A tryptophan at the very end of the chain marked one edge of the binding site on the target, the UPF0538 protein C2orf76 homolog from Bilateria. The site also took in a histidine-bearing loop, its flanking strands and a proline-rich stretch. A 70-residue minibinder faced this surface with two helices.

Target sequence: MATVTVRLIRSFEHRNLKHVVYHDVDLSQNTKVFKDFVRNDILTRPGLPPPFKKYSYDTLKISHKAYGTKSNDPVINLEDDENLILKDEHTLKENGIENETELSFFRLEDYLVYKENPHLVW

Starting binder: SLRPPSKKELRIIDDIEDALYDIAELKAQRAAARAAGGSEEALEFLEEIIREYEAYVRELMRELARRRAQ

Predicted complex (target, then binder):
Amino acid sequence: MATVTVRLIRSFEHRNLKHVVYHDVDLSQNTKVFKDFVRNDILTRPGLPPPFKKYSYDTLKISHKAYGTKSNDPVINLEDDENLILKDEHTLKENGIENETELSFFRLEDYLVYKENPHLVW
Amino acid sequence: SLRPPSKKELRIIDDIEDALYDIAELKAQRAAARAAGGSEEALEFLEEIIREYEAYVRELMRELARRRAQ
């Protein structure tokens, strides 16, 4: 059982993001199951503005571990996708999730566009 | 009503305050993007998000008022 923070990224360039904390997460569960759980939780979660409920999150990426290195990009670590993007067919544990891991949840298409020309609108 | 807010009402107030903070931040981003010659697509995206937030705040304020009248 672990505590996992999920950063919902509605927009990378505008820093439109919210955090949701999950306690007692079973790390032996399949990643696809966890993604479905988070998507369903978002739909009914009080305090989330509608733009976060009307978005098709499909990709989880490790942003921080409790003792991990911070990235240089203020929104998300743009490096190491091969190791940090979670694979649906693996468990959370197999994907490297630990207690107090911070994940980002977003649309891959929007991430790839941002990654090609990362800039902030402010 | 002059009674203290309930726990539910306090949560609605917190949600309104959080949304108002986000609206202020998004409006600052819109102003900065406009001053920098931002694309019409980027400006329209921000305007749509701001409209959705403002409608959300209006609904929360209506709900708060309804509960306070009970």
């Amino acid at each position: 059982m672990a505590t996992v923070t999920v950063r919902l990224i509605r927009s990378f360039e505008h820093r439109n993001l919210k955090h949701v904390v999950y306690h007692d997460v079973d790390l032996s569960q399949n990643t696809k199951v966890f993604k479905d759980f988070v998507r369903n939780d978002i739909l009914t979660r009080p305090g989330l503005p509608p733009p976060f409920k009307k978005y098709s999150y499909d990709t989880l990426k490790i942003s921080h571990k409790a003792y991990g290195t911070k990235s240089n990009d203020p929104v998300i670590n743009l490096e190491d996708d091969e190791n940090l993007i979670l694979k649906d067919e693996h468990t959370l544990k197999e994907n490297g999730i630990e207690n107090e891991t911070e994940l980002s949840f977003f649309r891959l298409e929007d991430y790839l566009v941002y990654k090609e020309n990362p800039h902030l609108v402010w | 009503s002059l009674r203290p807010p309930s726990k539910k009402e306090l949560r609605i107030i917190d949600d309104i305050e959080d949304a108002l903070y986000d609206i202020a931040e998004l409006k600052a981003q819109r102003a900065a993007a406009r001053a920098a010659g931002g694309s019409e697509e980027a400006l329209e995206f921000l305007e749509e998000i701001i409209r959705e937030y403002e409608a959300y705040v209006r609904e929360l304020m209506r709900e708060l008022a309804r509960r306070r009248a009970q």

All structures and outcomes described here came from computation, with nothing measured in the laboratory. Each trial made one or two replacements in the best design so far and was judged against it.

## Trial 1: F45M/L46M

On binder helix 2, F45 lay against the target's R10, S11 and H14, and L46 also touched H14. With methionine at both positions, the design ranked far lower and had no reliable binding pose. Flexible chains may have supported H14 poorly, although neither replacement could be blamed individually.

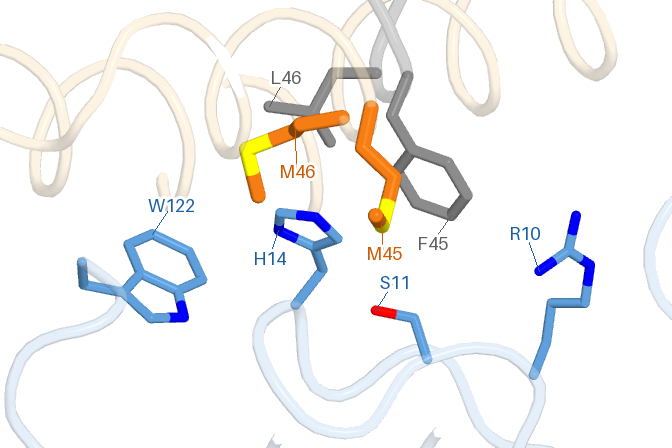
F45M/L46M near target R10, S11, H14 and W122, with old side chains in gray, new ones in orange and target residues in blue. Each close-up shows one of several predicted models, with close polar atoms joined by dashes; the text goes by what most predictions agree on, which may be fewer bonds.

## Trial 2: D15W

D15, on binder helix 1, only grazed the target's G47. The modelled interface improved with tryptophan, and D15W was kept. The new ring rested on target P46 and G47, probably covering a stretch of loop that had little to offer a short, charged side chain.

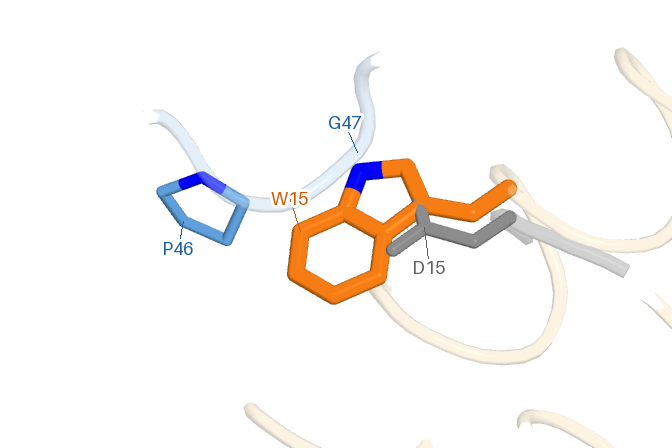
D15W beside target P46 and G47.

## Trial 3: Q29K

Q29 on binder helix 1 hydrogen-bonded to the backbone and side chain of target H14, and leaned on both H14 and W122. Predicted affinity fell with lysine. K29 retained the backbone bond and the W122 contact but lost its other interactions with H14, while binder Y53 lost its bond to target N16. An amide, able to both donate and accept hydrogen bonds, likely suited the histidine better.

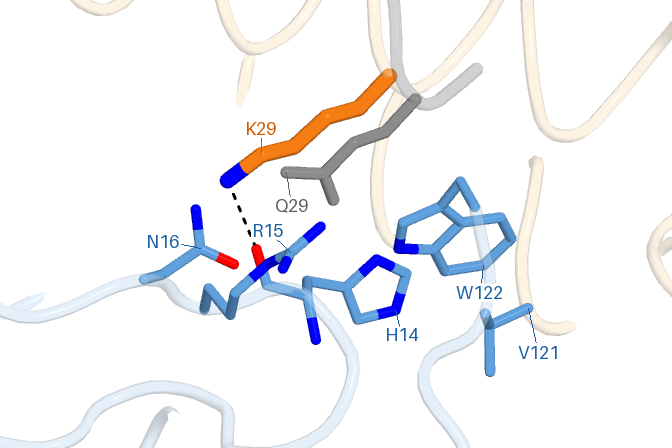
Q29K among target H14, R15, N16, V121 and W122.

## Trial 4: W15V/Y53H

The binder's W15 covered target P46 and G47, while Y53 on helix 2 hydrogen-bonded to target N16 and lay against P49 and P51. Together the replacements were predicted to destabilize the complex severely, and the binder could not be placed with confidence. Both side chains became smaller, so lost proline packing at either position could have been responsible.

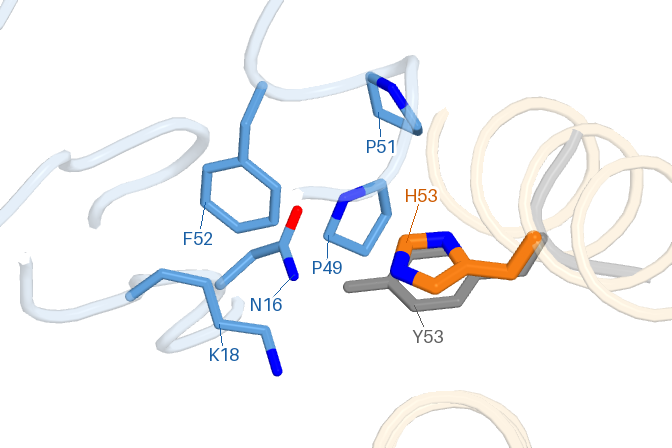
Y53H with target N16, K18, P49, P51 and F52.

## Trial 5: Y53F

This replacement removed only the hydroxyl of binder Y53, the residue linking target N16 with P49 and P51. The design ranked far lower. No dependable pose remained to inspect, but the result suggested that the hydrogen bond to N16 mattered and that a ring alone was insufficient.

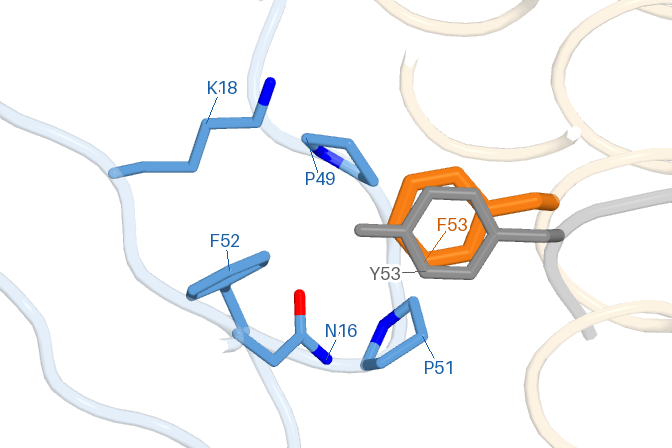
Y53F facing target N16, P49 and P51.

## Trial 6: Y56F

One turn along binder helix 2, Y56 touched target P49 and P50 and hydrogen-bonded to the backbone of G47. Predicted affinity rose with phenylalanine, and Y56F was carried forward. F56 gave up the bond but nestled against the whole target segment from G47 to P50, including L48. Nonpolar packing apparently outweighed the polar contact here.

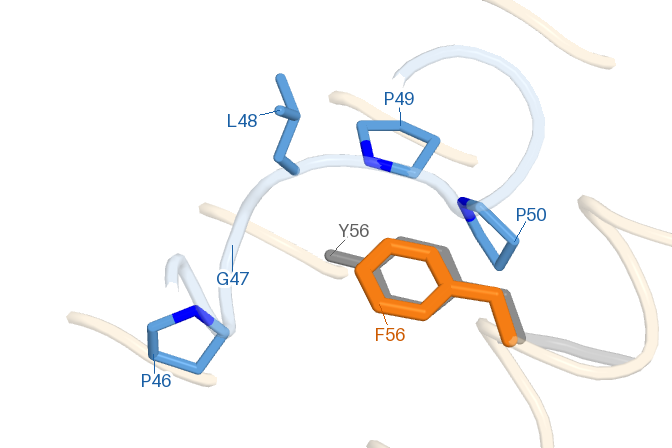
Y56F against the target segment from P46 to P50.

## Trial 7: F45Y

A hydroxyl was added to binder F45, whose ring met target R10, S11 and H14. The modelled interface deteriorated. Y45 touched only H14, suggesting that accommodating the hydroxyl drew the ring away from R10 and S11.

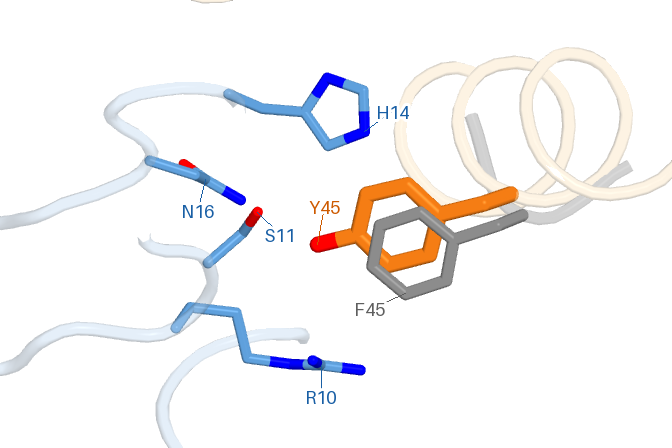
F45Y near target R10, S11, H14 and N16.

## Trial 8: F56L

Leucine replaced the binder ring that spanned target G47 to P50. The variant ranked far lower, with no trustworthy pose. Hydrophobicity alone seemed inadequate, perhaps because a smaller, branched side chain lacks the flat face that aromatic rings present to prolines.

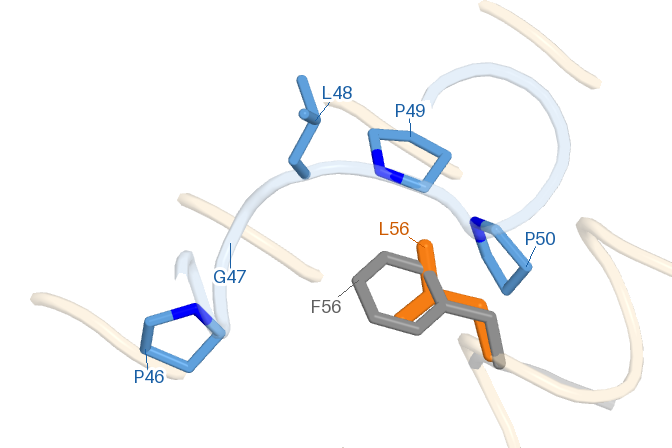
F56L laid onto the earlier design's pose, beside target P46 to P50.

## Trial 9: E52Y/L60H

On binder helix 2, E52 touched target P51 and formed a salt bridge with K54, whereas L60 just brushed target P46. Predicted affinity fell steeply, and the binder's placement became uncertain. Removing the charge that paired with K54 was a plausible cause, but a polar histidine at position 60 could also have disturbed the binder's own packing.

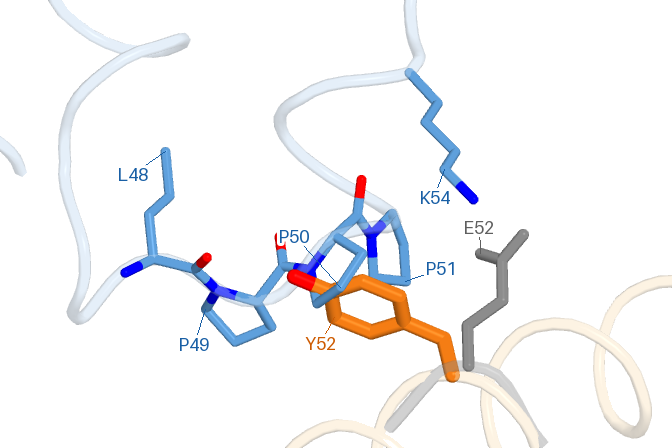
E52Y overlaid on the earlier design's pose, near target P50, P51 and K54.

## Trial 10: Y53F

Y53F was tried again, now alongside F56, with binder Y53 still bonded to target N16 and resting on P49 and P51. Once more the design ranked far lower and lacked a convincing pose. The repeat strengthened the inference that this hydroxyl was needed, unlike the one at position 56.

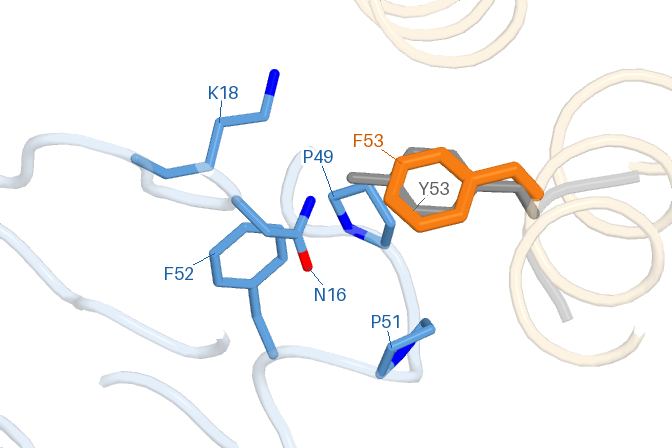
Y53F amid target N16, K18, P49, P51 and F52.

## Trial 11: L26F/A32R

On binder helix 1, L26 had no lasting contact with the target, and A32 touched the target's terminal W122. The pair was predicted to stabilize the complex, and both replacements were retained. F26 reached target N16, while R32 lay against W122 and hydrogen-bonded to its backbone. Elsewhere, binder Q29 regained a bond to target H14, and binder F45 lost touch with target R10. The longer reach of either new side chain could have explained the gain.

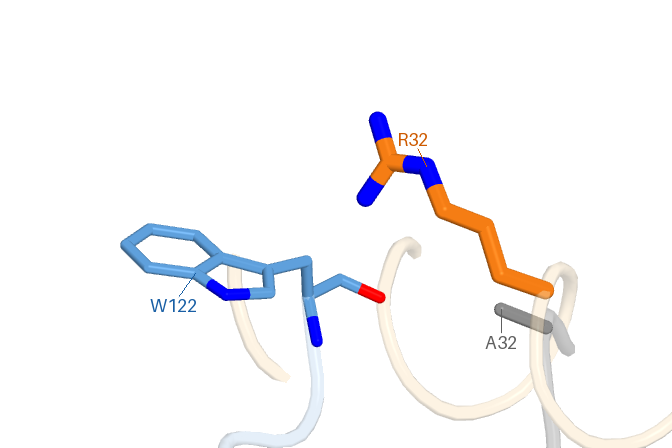
A32R next to target W122.

## Trial 12: F45Y

Tyrosine was retried at binder F45, which by now touched only target S11 and H14. The ranking was essentially unchanged, so F45 stayed. Y45 preserved both contacts, and may have cost less than before because there was no R10 contact left to lose.

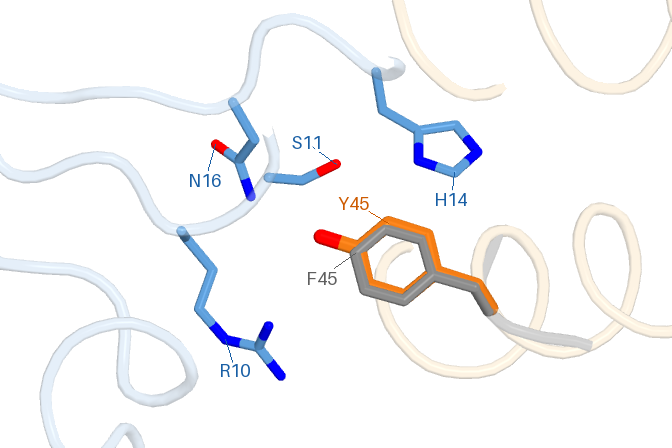
F45Y alongside target R10, S11, H14 and N16.

## Trial 13: A42V/I49M

On binder helix 2, A42 scarcely reached target H14, and I49 sat against target P51. The modelled interface improved, making this the best design so far. V42 met target W122, as did binder A33, and M49 stayed on P51. Binder E25 lost a salt bridge to target R15, and binder Q29 and R32 stopped packing against target V121 and W122, respectively. New nonpolar cover for the tryptophan may have outweighed these losses, though neither replacement was tested alone.

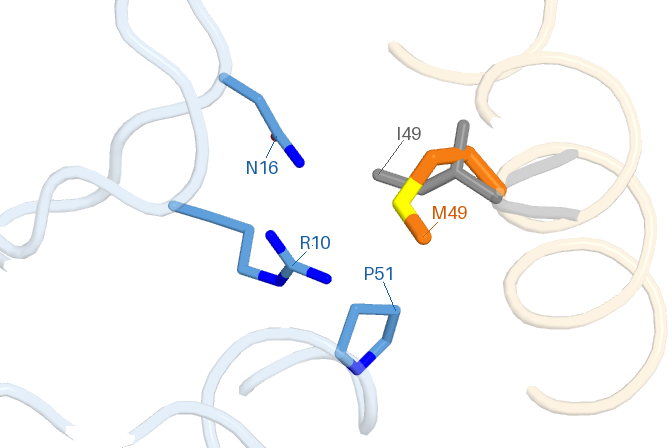
I49M with target R10, N16 and P51.

## Trial 14: F56P

Proline took the place of binder F56, which lay along target G47 to P50. Predicted affinity dropped sharply, and no reliable pose emerged. Besides removing the ring, proline probably distorted helix 2, since it cannot donate a backbone hydrogen bond.

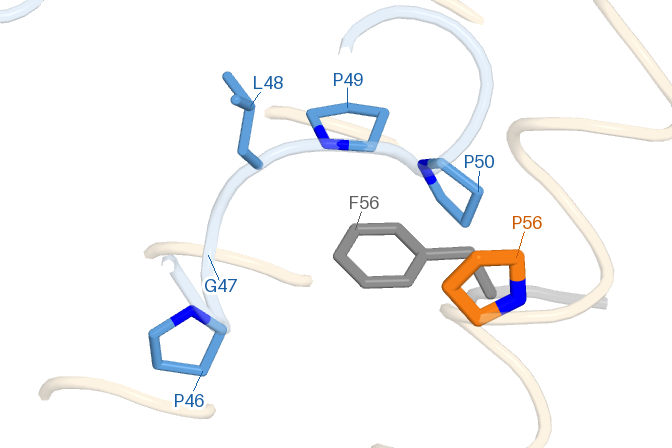
F56P superimposed on the earlier design's pose, by target P46 to P50.

## Trial 15: D22S/F56M

D22 on binder helix 1 formed a salt bridge with target K18, and binder F56 covered target G47 to P50. The double replacement ranked far lower, leaving the binding geometry unresolved. This fitted a need for an aromatic ring at position 56, but losing the salt bridge could have mattered as much.

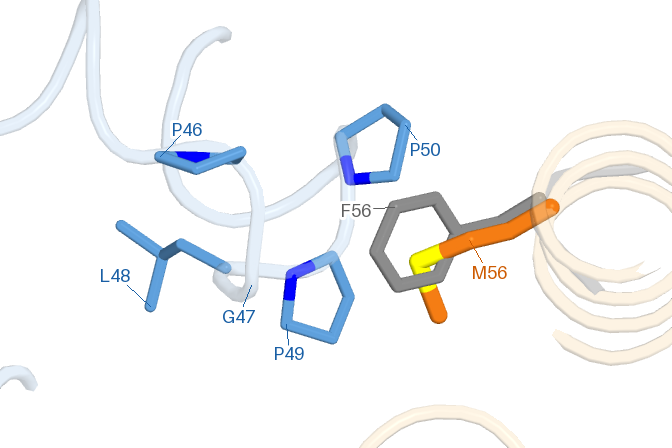
F56M laid onto the earlier design's pose, near target P46 to P50.

## Trial 16: Q29E/R32A

Binder Q29 hydrogen-bonded to target H14 and touched W122, while binder R32 bonded to the W122 backbone, close to the like charge of target R15. The modelled interface deteriorated with these replacements. E29 kept the bond to the H14 side chain and the W122 contact, but lost the bond to the H14 backbone. A32 made no steady contact, and binder A33 and V42 came away from W122. Any relief of charge repulsion was apparently too small to offset these losses.

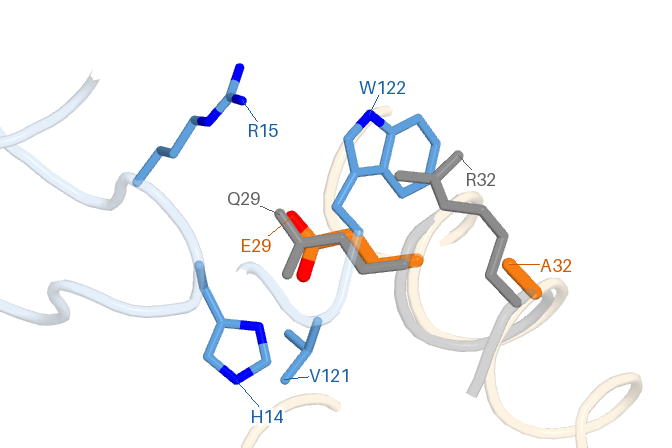
Q29E/R32A among target H14, R15, V121 and W122.

## Trial 17: V42E

Glutamate replaced binder V42, which rested on target W122. Predicted affinity held about level, and valine was retained. E42 touched and hydrogen-bonded to target H14, but binder Q29 lost a bond to that same residue, and nearby packing was reshuffled. The gains and losses seemed to cancel.

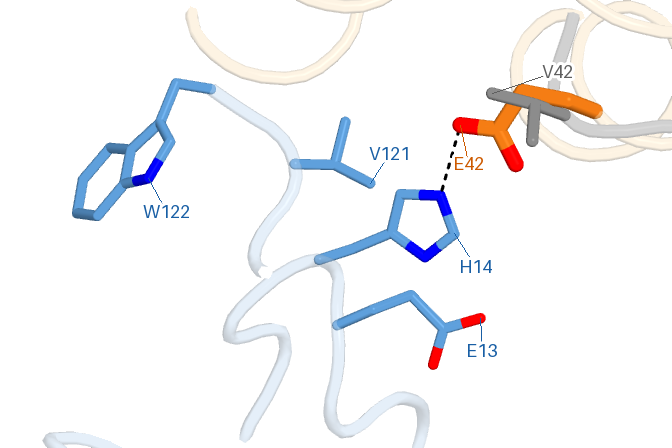
V42E near target E13, H14, V121 and W122.

## The final design and what the target favored

The best design overall came from trial 13. It carried D15W/L26F/A32R/A42V/I49M/Y56F, ranked far higher than the start and had a confidently predicted interface.

Final binder: SLRPPSKKELRIIDWIEDALYDIAEFKAQRARARAAGGSEEVLEFLEEMIREYEAFVRELMRELARRRAQ

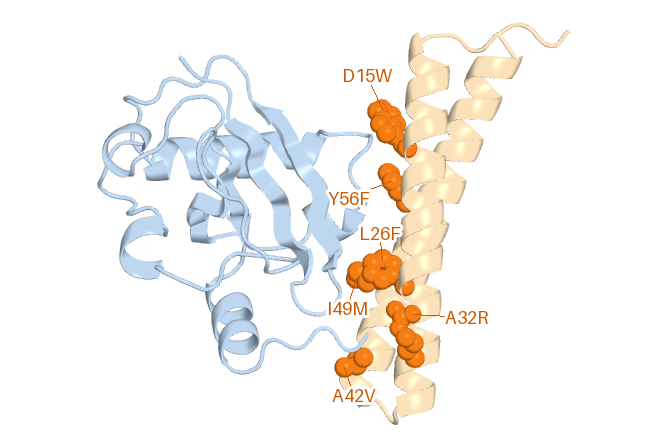
The final complex, with the target in pale blue, the binder in pale orange and side chains that differ from the start as orange spheres.

Along the target's proline-rich stretch, the predictions favored aromatic binder residues: tryptophan at 15 over P46 and G47, phenylalanine at 56 along G47 to P50, and tyrosine at 53, with its ring on P49 and P51 and its hydroxyl available to N16. Around target H14, they favored glutamine at binder position 29, supported by the hydrophobic F45 and L46.

The binder's R32 and V42 at target W122, F26 at target N16 and M49 at target P51 were favored too, though each arrived as part of a pair. Acidic binder residues at 22 and 52 matched target K18 and K54, but their value was never isolated.

The predictions argued most strongly against removing the hydroxyl at binder position 53 or the aromatic ring at 56, and against methionine at 45 and 46 together. Lysine at 29 was also disfavored, and tyrosine at 45 was neutral at best.